# Reshaping a minibinder against a HAD-type hydrolase

The starting design was a 63-residue minibinder with three helices and no reliably predicted position on its target, a TIGR01458 family HAD-type hydrolase from the Bacteroidota/Chlorobiota group. All structures and outcomes described here were computed, and none was verified by experiment.

Target sequence: MKQPLLIDFDGVLQIDNKIIEDTKILFDYLKESGRKACILSNSSLYGEEELKEMFNKAKIKIEIPILTTVDTSVNYLQNNYKNAAVYVSENILKYFNDFLEYQNPEAVLIGDIGEKWNYTLMQTIFEFINNGAKLIAMHKNNFWQKPGRGIVLDSGTFVHALEFATNKKAKLIGKPSRIYFESALKKIGCSANEKFIMLGDDLISDMEGAKNLNAETILIYTGKTKPPLSSSEKKDIDYEVKKIKEVVEILKNKG

Starting binder sequence: MTKYQRRARNLIDRFRPWLSEEEIEELKAEFMAVAAKLEDEEEFARLFRRILKAVRRKLARRR

Backbone model:
Amino acid sequence: MKQPLLIDFDGVLQIDNKIIEDTKILFDYLKESGRKACILSNSSLYGEEELKEMFNKAKIKIEIPILTTVDTSVNYLQNNYKNAAVYVSENILKYFNDFLEYQNPEAVLIGDIGEKWNYTLMQTIFEFINNGAKLIAMHKNNFWQKPGRGIVLDSGTFVHALEFATNKKAKLIGKPSRIYFESALKKIGCSANEKFIMLGDDLISDMEGAKNLNAETILIYTGKTKPPLSSSEKKDIDYEVKKIKEVVEILKNKG
Amino acid sequence: MTKYQRRARNLIDRFRPWLSEEEIEELKAEFMAVAAKLEDEEEFARLFRRILKAVRRKLARRR
Repeated sequence: MKQPLLIDFDGVLQIDNKIIEDTKILFDYLKESGRKACILSNSSLYGEEELKEMFNKAKIKIEIPILTTVDTSVNYLQNNYKNAAVYVSENILKYFNDFLEYQNPEAVLIGDIGEKWNYTLMQTIFEFINNGAKLIAMHKNNFWQKPGRGIVLDSGTFVHALEFATNKKAKLIGKPSRIYFESALKKIGCSANEKFIMLGDDLISDMEGAKNLNAETILIYTGKTKPPLSSSEKKDIDYEVKKIKEVVEILKNKG
Repeated sequence: MTKYQRRARNLIDRFRPWLSEEEIEELKAEFMAVAAKLEDEEEFARLFRRILKAVRRKLARRR
């Protein structure tokens, strides 16, 4: 059986908020070869439905699943807790309706709430954690480049502050966590232990994350990481490519 | 309390850290009777959006 392919979204299939046309080359190969694949996104702003809409607007047919931190968080909460206090962007809050609880939650899930952070909210969450709620983070990015505003704080900054105040570590849902890669494999019908190929643009979340599960790794220079790399940076990278077409050539040579 | 009233209350309570007790009670007064009459998820989805819009208006007045 061909090894499954896990594909990062941002910096690989989407550049500058646009689905790149070269995505078709990869999707045509996947359909033709029958290789199982899943798209992975660390975005906590969009669920699977929203990402599929982006492909539809770009007129690119998508026939492989998409895993997001949103979908993974819903599944994780459903499997582990009766209820949770959920602090996420308003467009995805609806996915959590069945287990919201803001009086005495079993868990607190933190995604992106932007500028809505303040002392009162931090104190509220601090009290939830001190009363036994599990702290869960969709991702732990410290800052990001916001169109029209520059570099701004991200949710990980506030998660770190809560970890410091409570002396407890948040459960991380997204990359580079093991649970995220395993969830993607399960979503495409593979064993959680299946050896896979990771295509990504980030040295830590994609390359190191996947290598910790003994994956083969393809770094593409279309996004965050720029050549040349030091010897230490290359330790988690099996292939370096500049274009999606080169990815397809590598995959064809593997069978 | 119906399941839709419970879900509407829970949604309003999510915003308690940013709203005064008076504002929370105003939202509950506006929406809890409507929530009591809901019969399906499509109706609740529309109420959900109305609640968020009302919250945004209250938050905008604070800026």

Each variant was made from, and compared with, the best design so far, called the parent. Substitutions always refer to the binder.

## The binder's first and third helices

Arg56Thr replaced a long, positive side chain in helix 3 with a short, branched one. With the parent's placement uncertain, the arginine had no identifiable partner. In a word, the prediction was "worse". The variant could not be placed reliably either, so no contact explained the result.

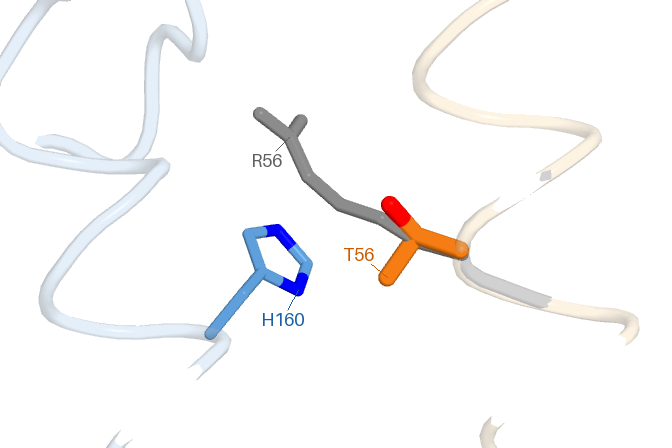
Arg56Thr near target His160, with the old binder laid onto the new pose, the old side chain in gray, the new one in orange and the target residue in blue. Only one of the repeated predictions is pictured each time, with dashes for its possible hydrogen bonds; the discussion ignores those that don't recur across predictions.

Asn10Lys added a positive charge in helix 1, where the asparagine likewise had no assignable contacts. As for binding, this variant was predicted to hold the target more loosely. Its position remained unresolved, leaving the cause unknown.

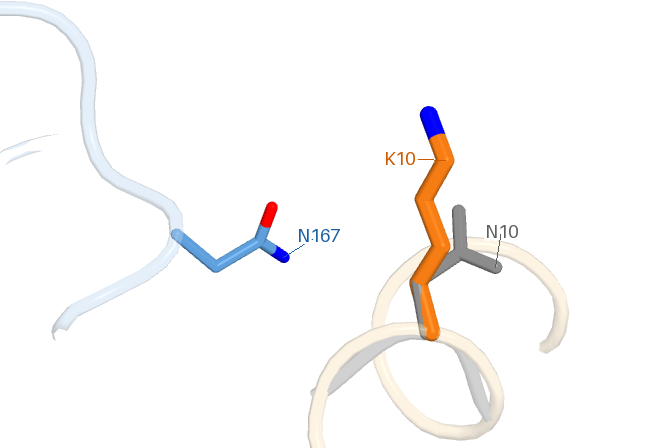
Asn10Lys near target Asn167, with the old binder laid onto the new pose.

Asp13Lys, Pro17Leu and Phe48Leu together reversed a charge in helix 1, removed a loop proline and shrank a hydrophobic side chain in helix 3. None of the old residues had a known partner. The short version was that binding was likely worse. No dependable arrangement emerged, the three effects could not be separated, and the starting design remained the parent.

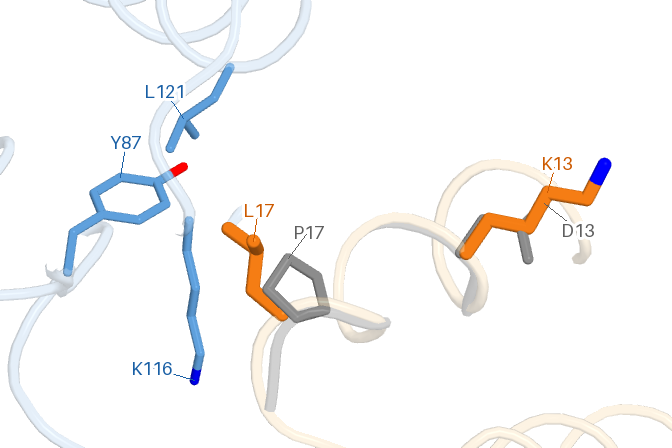
Pro17Leu and Asp13Lys with target Tyr87, Lys116 and Leu121, the old binder laid onto the new pose.

Leu59Glu exchanged a hydrophobic residue of helix 3, also without a defined contact, for an acidic one. With this substitution, predicted binding appeared greatly enhanced, and the variant became the parent. The binder now took up a well-defined position, with its Glu59 forming a salt bridge to target Lys116. Leucine cannot pair with a charge, so the carboxylate plausibly helped to select one orientation in which the rest of the binding face could engage.

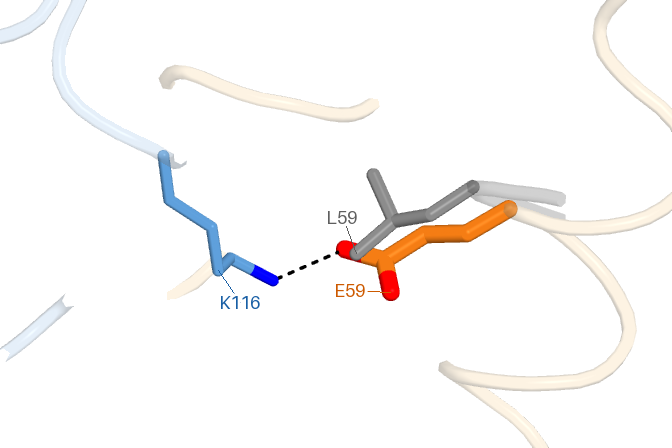
Leu59Glu with target Lys116.

## Around target Asp98 and Leu100

Asn10Ile altered a residue that, in this parent, lay against target Leu100 and hydrogen-bonded to its backbone. On evaluation, the variant was predicted to bind far more weakly, and its placement became uncertain. Isoleucine could in principle pack against leucine, but its side chain cannot form hydrogen bonds. This suggested that the polar link mattered more here than hydrophobic bulk.

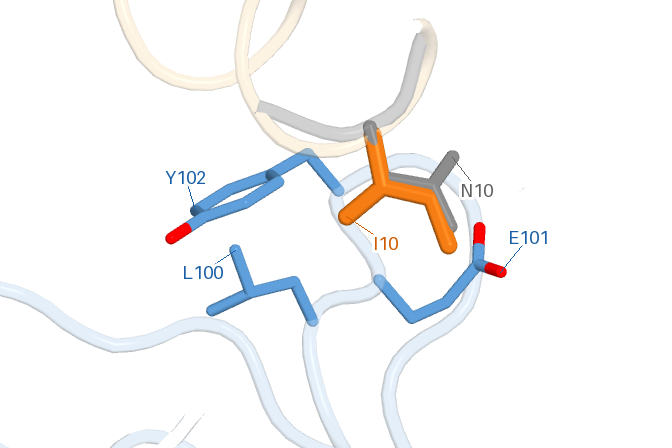
Asn10Ile with target Leu100, Glu101 and Tyr102, the variant laid onto the parent's pose.

Arg7Trp, Asn10Lys and Glu21Pro came together. Binder Arg7 had formed a salt bridge with target Asp98, binder Asn10 had held target Leu100, and binder Glu21, in helix 2, had made no lasting contact. Summed up briefly, the prediction was "much worse", and the complex again lost its definition. Removal of the asparagine was a reasonable suspect, given the earlier results at that position, but the tryptophan or a proline within a helix could also have contributed.

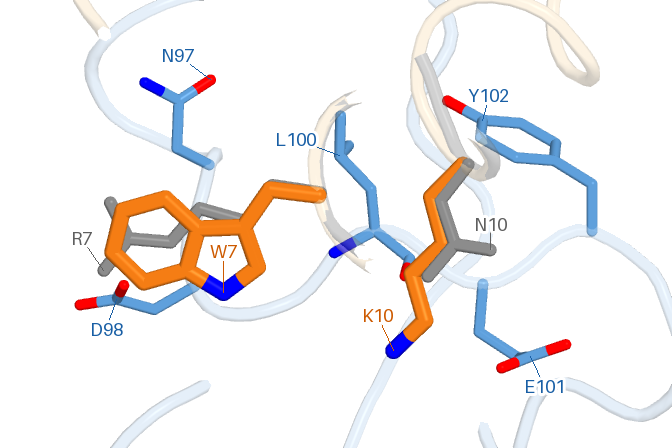
Asn10Lys and Arg7Trp with target Asn97, Asp98, Leu100, Glu101 and Tyr102, the variant laid onto the parent's pose.

Another variant combined Arg7Tyr, Asp13Thr and Phe48Tyr. In the parent, the arginine paired with target Asp98, the aspartate grazed target Tyr102, and the phenylalanine rested on target Leu93, Lys94 and Asn97. For this combination, the model indicated looser binding, so it was not kept.

Binder Tyr7 lay against target Asn97 and Asp98 and hydrogen-bonded to the latter, while binder Thr13 packed against target Tyr102. Binder Tyr48 hydrogen-bonded to the backbone of target Glu90 and Lys94 but kept only Lys94 as a packing partner. The new hydrogen bonds may not have repaid the lost salt bridge and packing, since polar groups must give up water to form such bonds.

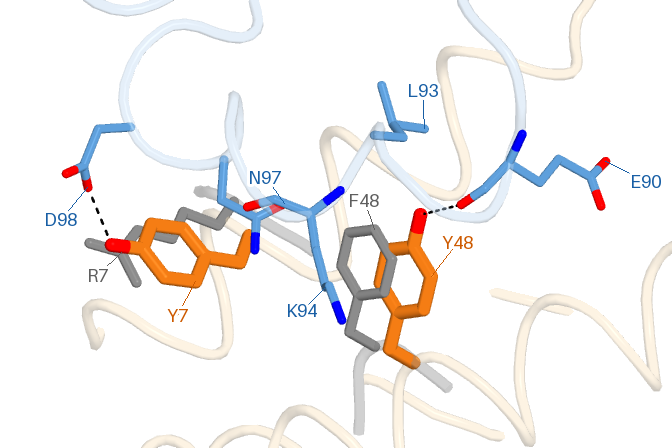
Phe48Tyr and Arg7Tyr with target Glu90, Leu93, Lys94, Asn97 and Asp98.

## Target Lys116 and the strand around Val86

Glu59Gln removed the charge that had paired with target Lys116 while nearly preserving the side chain's shape. In short, weaker binding was expected. Binder Gln59 only brushed the lysine, and binder Arg14 lost its hydrogen bond to the backbone of target Val86. Both leucine and glutamine had now fared worse than glutamate, which pointed to the negative charge as the useful feature. Glu59 stayed in the binder.

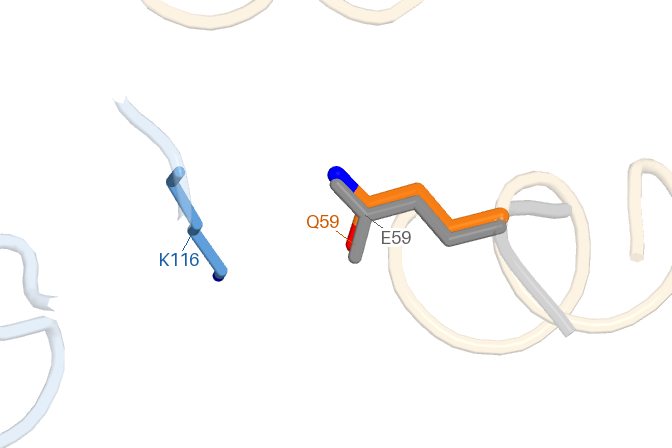
Glu59Gln with target Lys116.

Arg7Trp, Arg14His and Leu38Val were introduced together. Binder Arg7 had been paired with target Asp98. Binder Arg14 had hydrogen-bonded to the backbone of target Val86 and Val88 while lying against target Leu93 and Tyr102, and binder Leu38 had sat in a loop without consistent contact. In the presence of these substitutions, modelled binding appeared enhanced, and all three were carried forward.

Binder Trp7 covered target Asn97 and Asp98 and hydrogen-bonded to Asp98. Binder His14 kept the arginine's contacts except the bond to target Val88, and it added packing with target Tyr87 and a hydrogen bond to target Tyr102. Binder Asp13 also settled against that tyrosine. A compact ring able to both pack and hydrogen-bond may have suited this tyrosine-lined patch, although no single substitution could be credited from this variant.

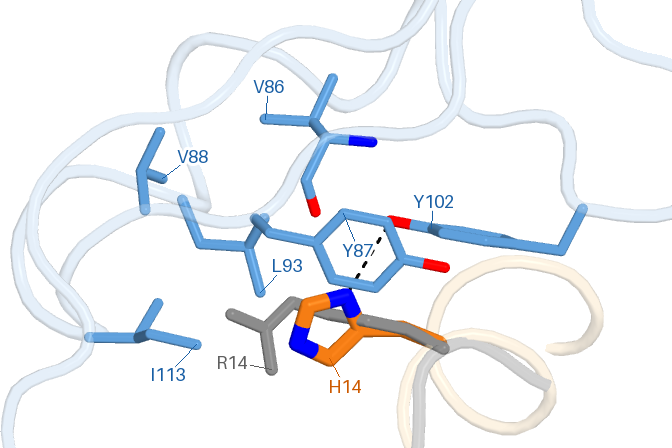
Arg14His with target Val86, Tyr87, Val88, Leu93, Tyr102 and Ile113.

## Target Tyr102 and the helix bearing Asn97

Asp13Asn neutralized the binder residue resting on target Tyr102. Once evaluated, the variant was predicted to bind about as strongly as the parent, which was retained. Asparagine made the same contact, suggesting that the charge contributed little.

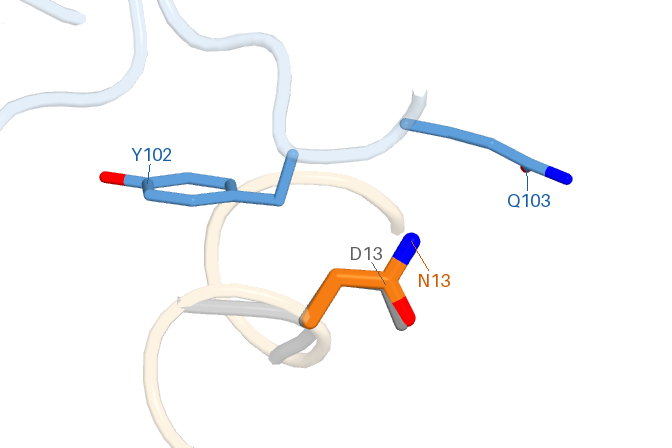
Asp13Asn with target Tyr102 and Gln103.

Phe44Trp enlarged an aromatic residue of helix 3 that had only skimmed target Asn97. The word for this prediction was "neutral". Tryptophan made fuller contact with the asparagine, but more ring surface against a polar residue apparently offered little, and it was not adopted.

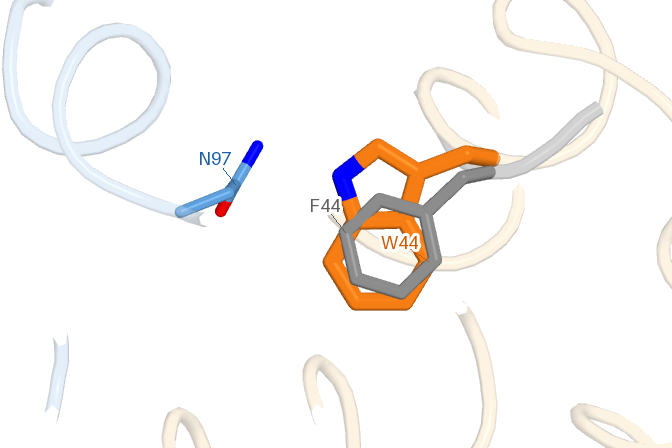
Phe44Trp with target Asn97.

Phe44Arg replaced the same phenylalanine, marginally in contact with target Asn97, with a flexible, positive side chain. Regarding this substitution, the prediction was tighter binding, and the variant became the parent.

Binder Arg44 packed against target Asn97 and formed a salt bridge with target Asp98. Binder Trp7 gave up its packing against that aspartate and gained a hydrogen bond to target Asn97, while binder Leu11 came to rest on target Leu100. Because tryptophan at position 44 had added packing without benefit, charge pairing was the likelier cause. Target Asp98 had regained the positive partner it lost when binder Arg7 was replaced.

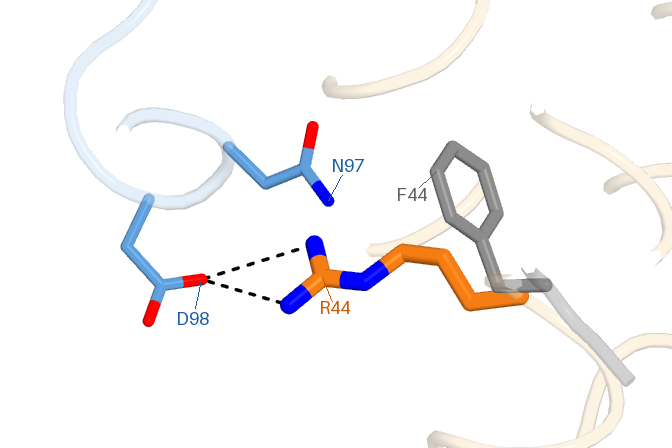
Phe44Arg with target Asn97 and Asp98.

## The binder's first helix and adjoining loop

Asp13Glu lengthened the acidic side chain lying on target Tyr102. The short answer was that binding was likely unchanged, and the parent stood. Glutamate touched the same tyrosine, and its extra reach found no new partner.

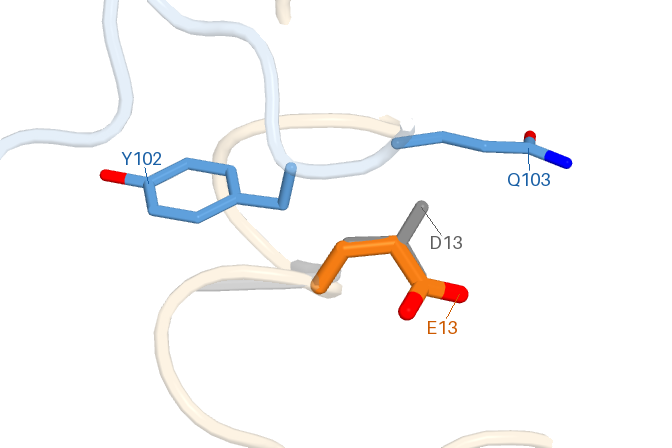
Asp13Glu with target Tyr102 and Gln103.

Trp7Arg restored the original residue in place of a tryptophan that packed against and hydrogen-bonded to target Asn97. With arginine present, computed binding appeared sharply diminished, so the tryptophan was kept.

Binder Arg7 lay against target Asp98 and formed a salt bridge with it, but binder Arg44 lost its own, and binder Glu41 ended up near that like-charged aspartate. Packing was also lost between binder Leu11 and target Leu100 and between binder Leu52 and target Glu90, although binder Phe48 gained contact with target Asn97. The two arginines probably competed for one carboxylate and shifted the interface. A new salt bridge therefore had to be weighed against what it displaced.

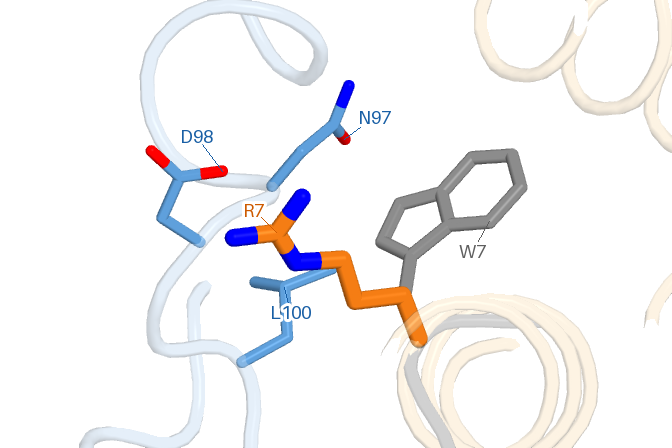
Trp7Arg with target Asn97, Asp98 and Leu100.

Asn10Gln, Pro17Tyr and Phe48Leu changed separate parts of the interface at once. The asparagine had gripped target Leu100, and the phenylalanine had lain across target Leu93 and Lys94. The proline had rested on target Leu121, with its backbone hydrogen-bonded to target Asn118. Evaluation predicted much weaker binding than the parent's, with no trustworthy placement. A longer amide may have misaligned the hydrogen bond, the loop may have loosened without proline, or leucine may have covered too little surface. This variant could not distinguish among them.

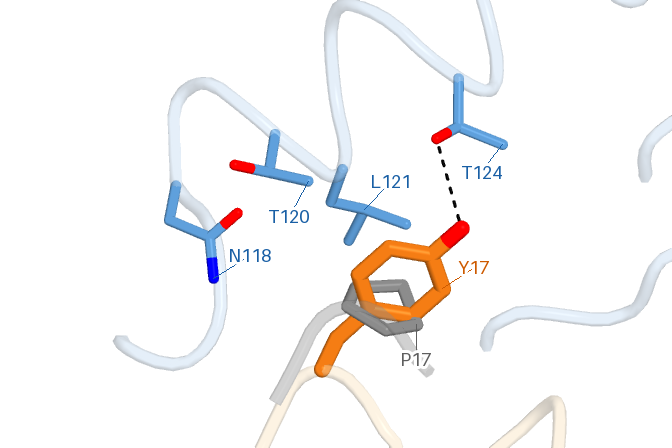
Pro17Tyr with target Asn118, Thr120, Leu121 and Thr124, the variant's substitution shown in close-up.

Asp13Ser put a small, uncharged residue in place of the aspartate touching target Tyr102. In a word, the modelled effect was "neutral", and the parent was retained. Serine preserved the contact, as asparagine and glutamate had, so this position seemed to accept a range of polar side chains.

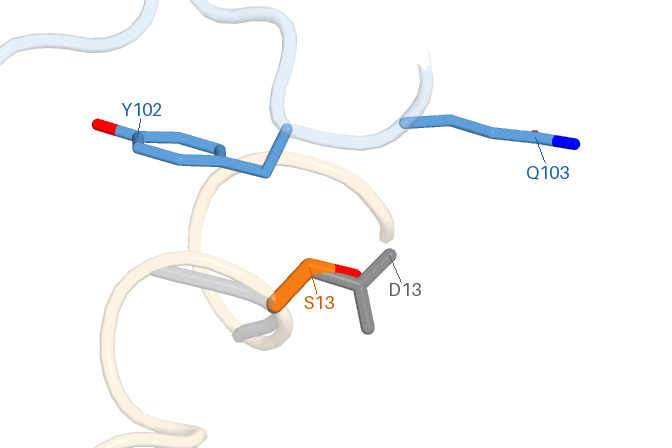
Asp13Ser with target Tyr102 and Gln103.

## The interface as a whole

The best design was the variant that introduced Phe44Arg, which also carried Arg7Trp, Arg14His, Leu38Val and Leu59Glu. It was predicted to bind far better than the starting design, with a confidently modelled interface.

Final binder sequence: MTKYQRWARNLIDHFRPWLSEEEIEELKAEFMAVAAKVEDEEERARLFRRILKAVRRKEARRR

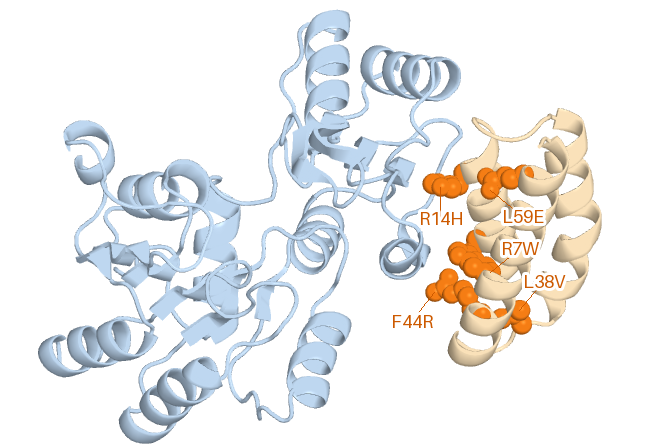
The whole final complex, with the target in pale blue, the binder in pale orange and the side chains that differ from the start as orange spheres.

The predictions favored a binder that matched the target's charges from helix 3, with glutamate at position 59 for target Lys116 and arginine at position 44 for target Asp98. On helix 1, they favored tryptophan at position 7 against target Asn97 and the short amide of asparagine at position 10 for the backbone of target Leu100. Single substitutions supported each of these choices. Histidine at binder position 14, between target Tyr87 and Tyr102, was supported only as part of a group.

Other contacts appeared in the model without being tested singly in that pose. Binder Arg56 paired with target Glu90, and binder Leu11, Phe48 and Leu52 supplied hydrophobic packing. In the binder's loop, Pro17 and Trp18 lay against target Leu121, with the tryptophan also reaching target Tyr87 and Lys116. Binder position 13 was permissive, taking aspartate, asparagine, glutamate or serine about equally well.

The predictions argued against removing the binder's charge at position 59, replacing its Asn10, or placing arginine at position 7 when its Arg44 already served target Asp98. They also suggested caution with binder Pro17 and Phe48, since every variant that altered them fared worse, though always alongside other substitutions.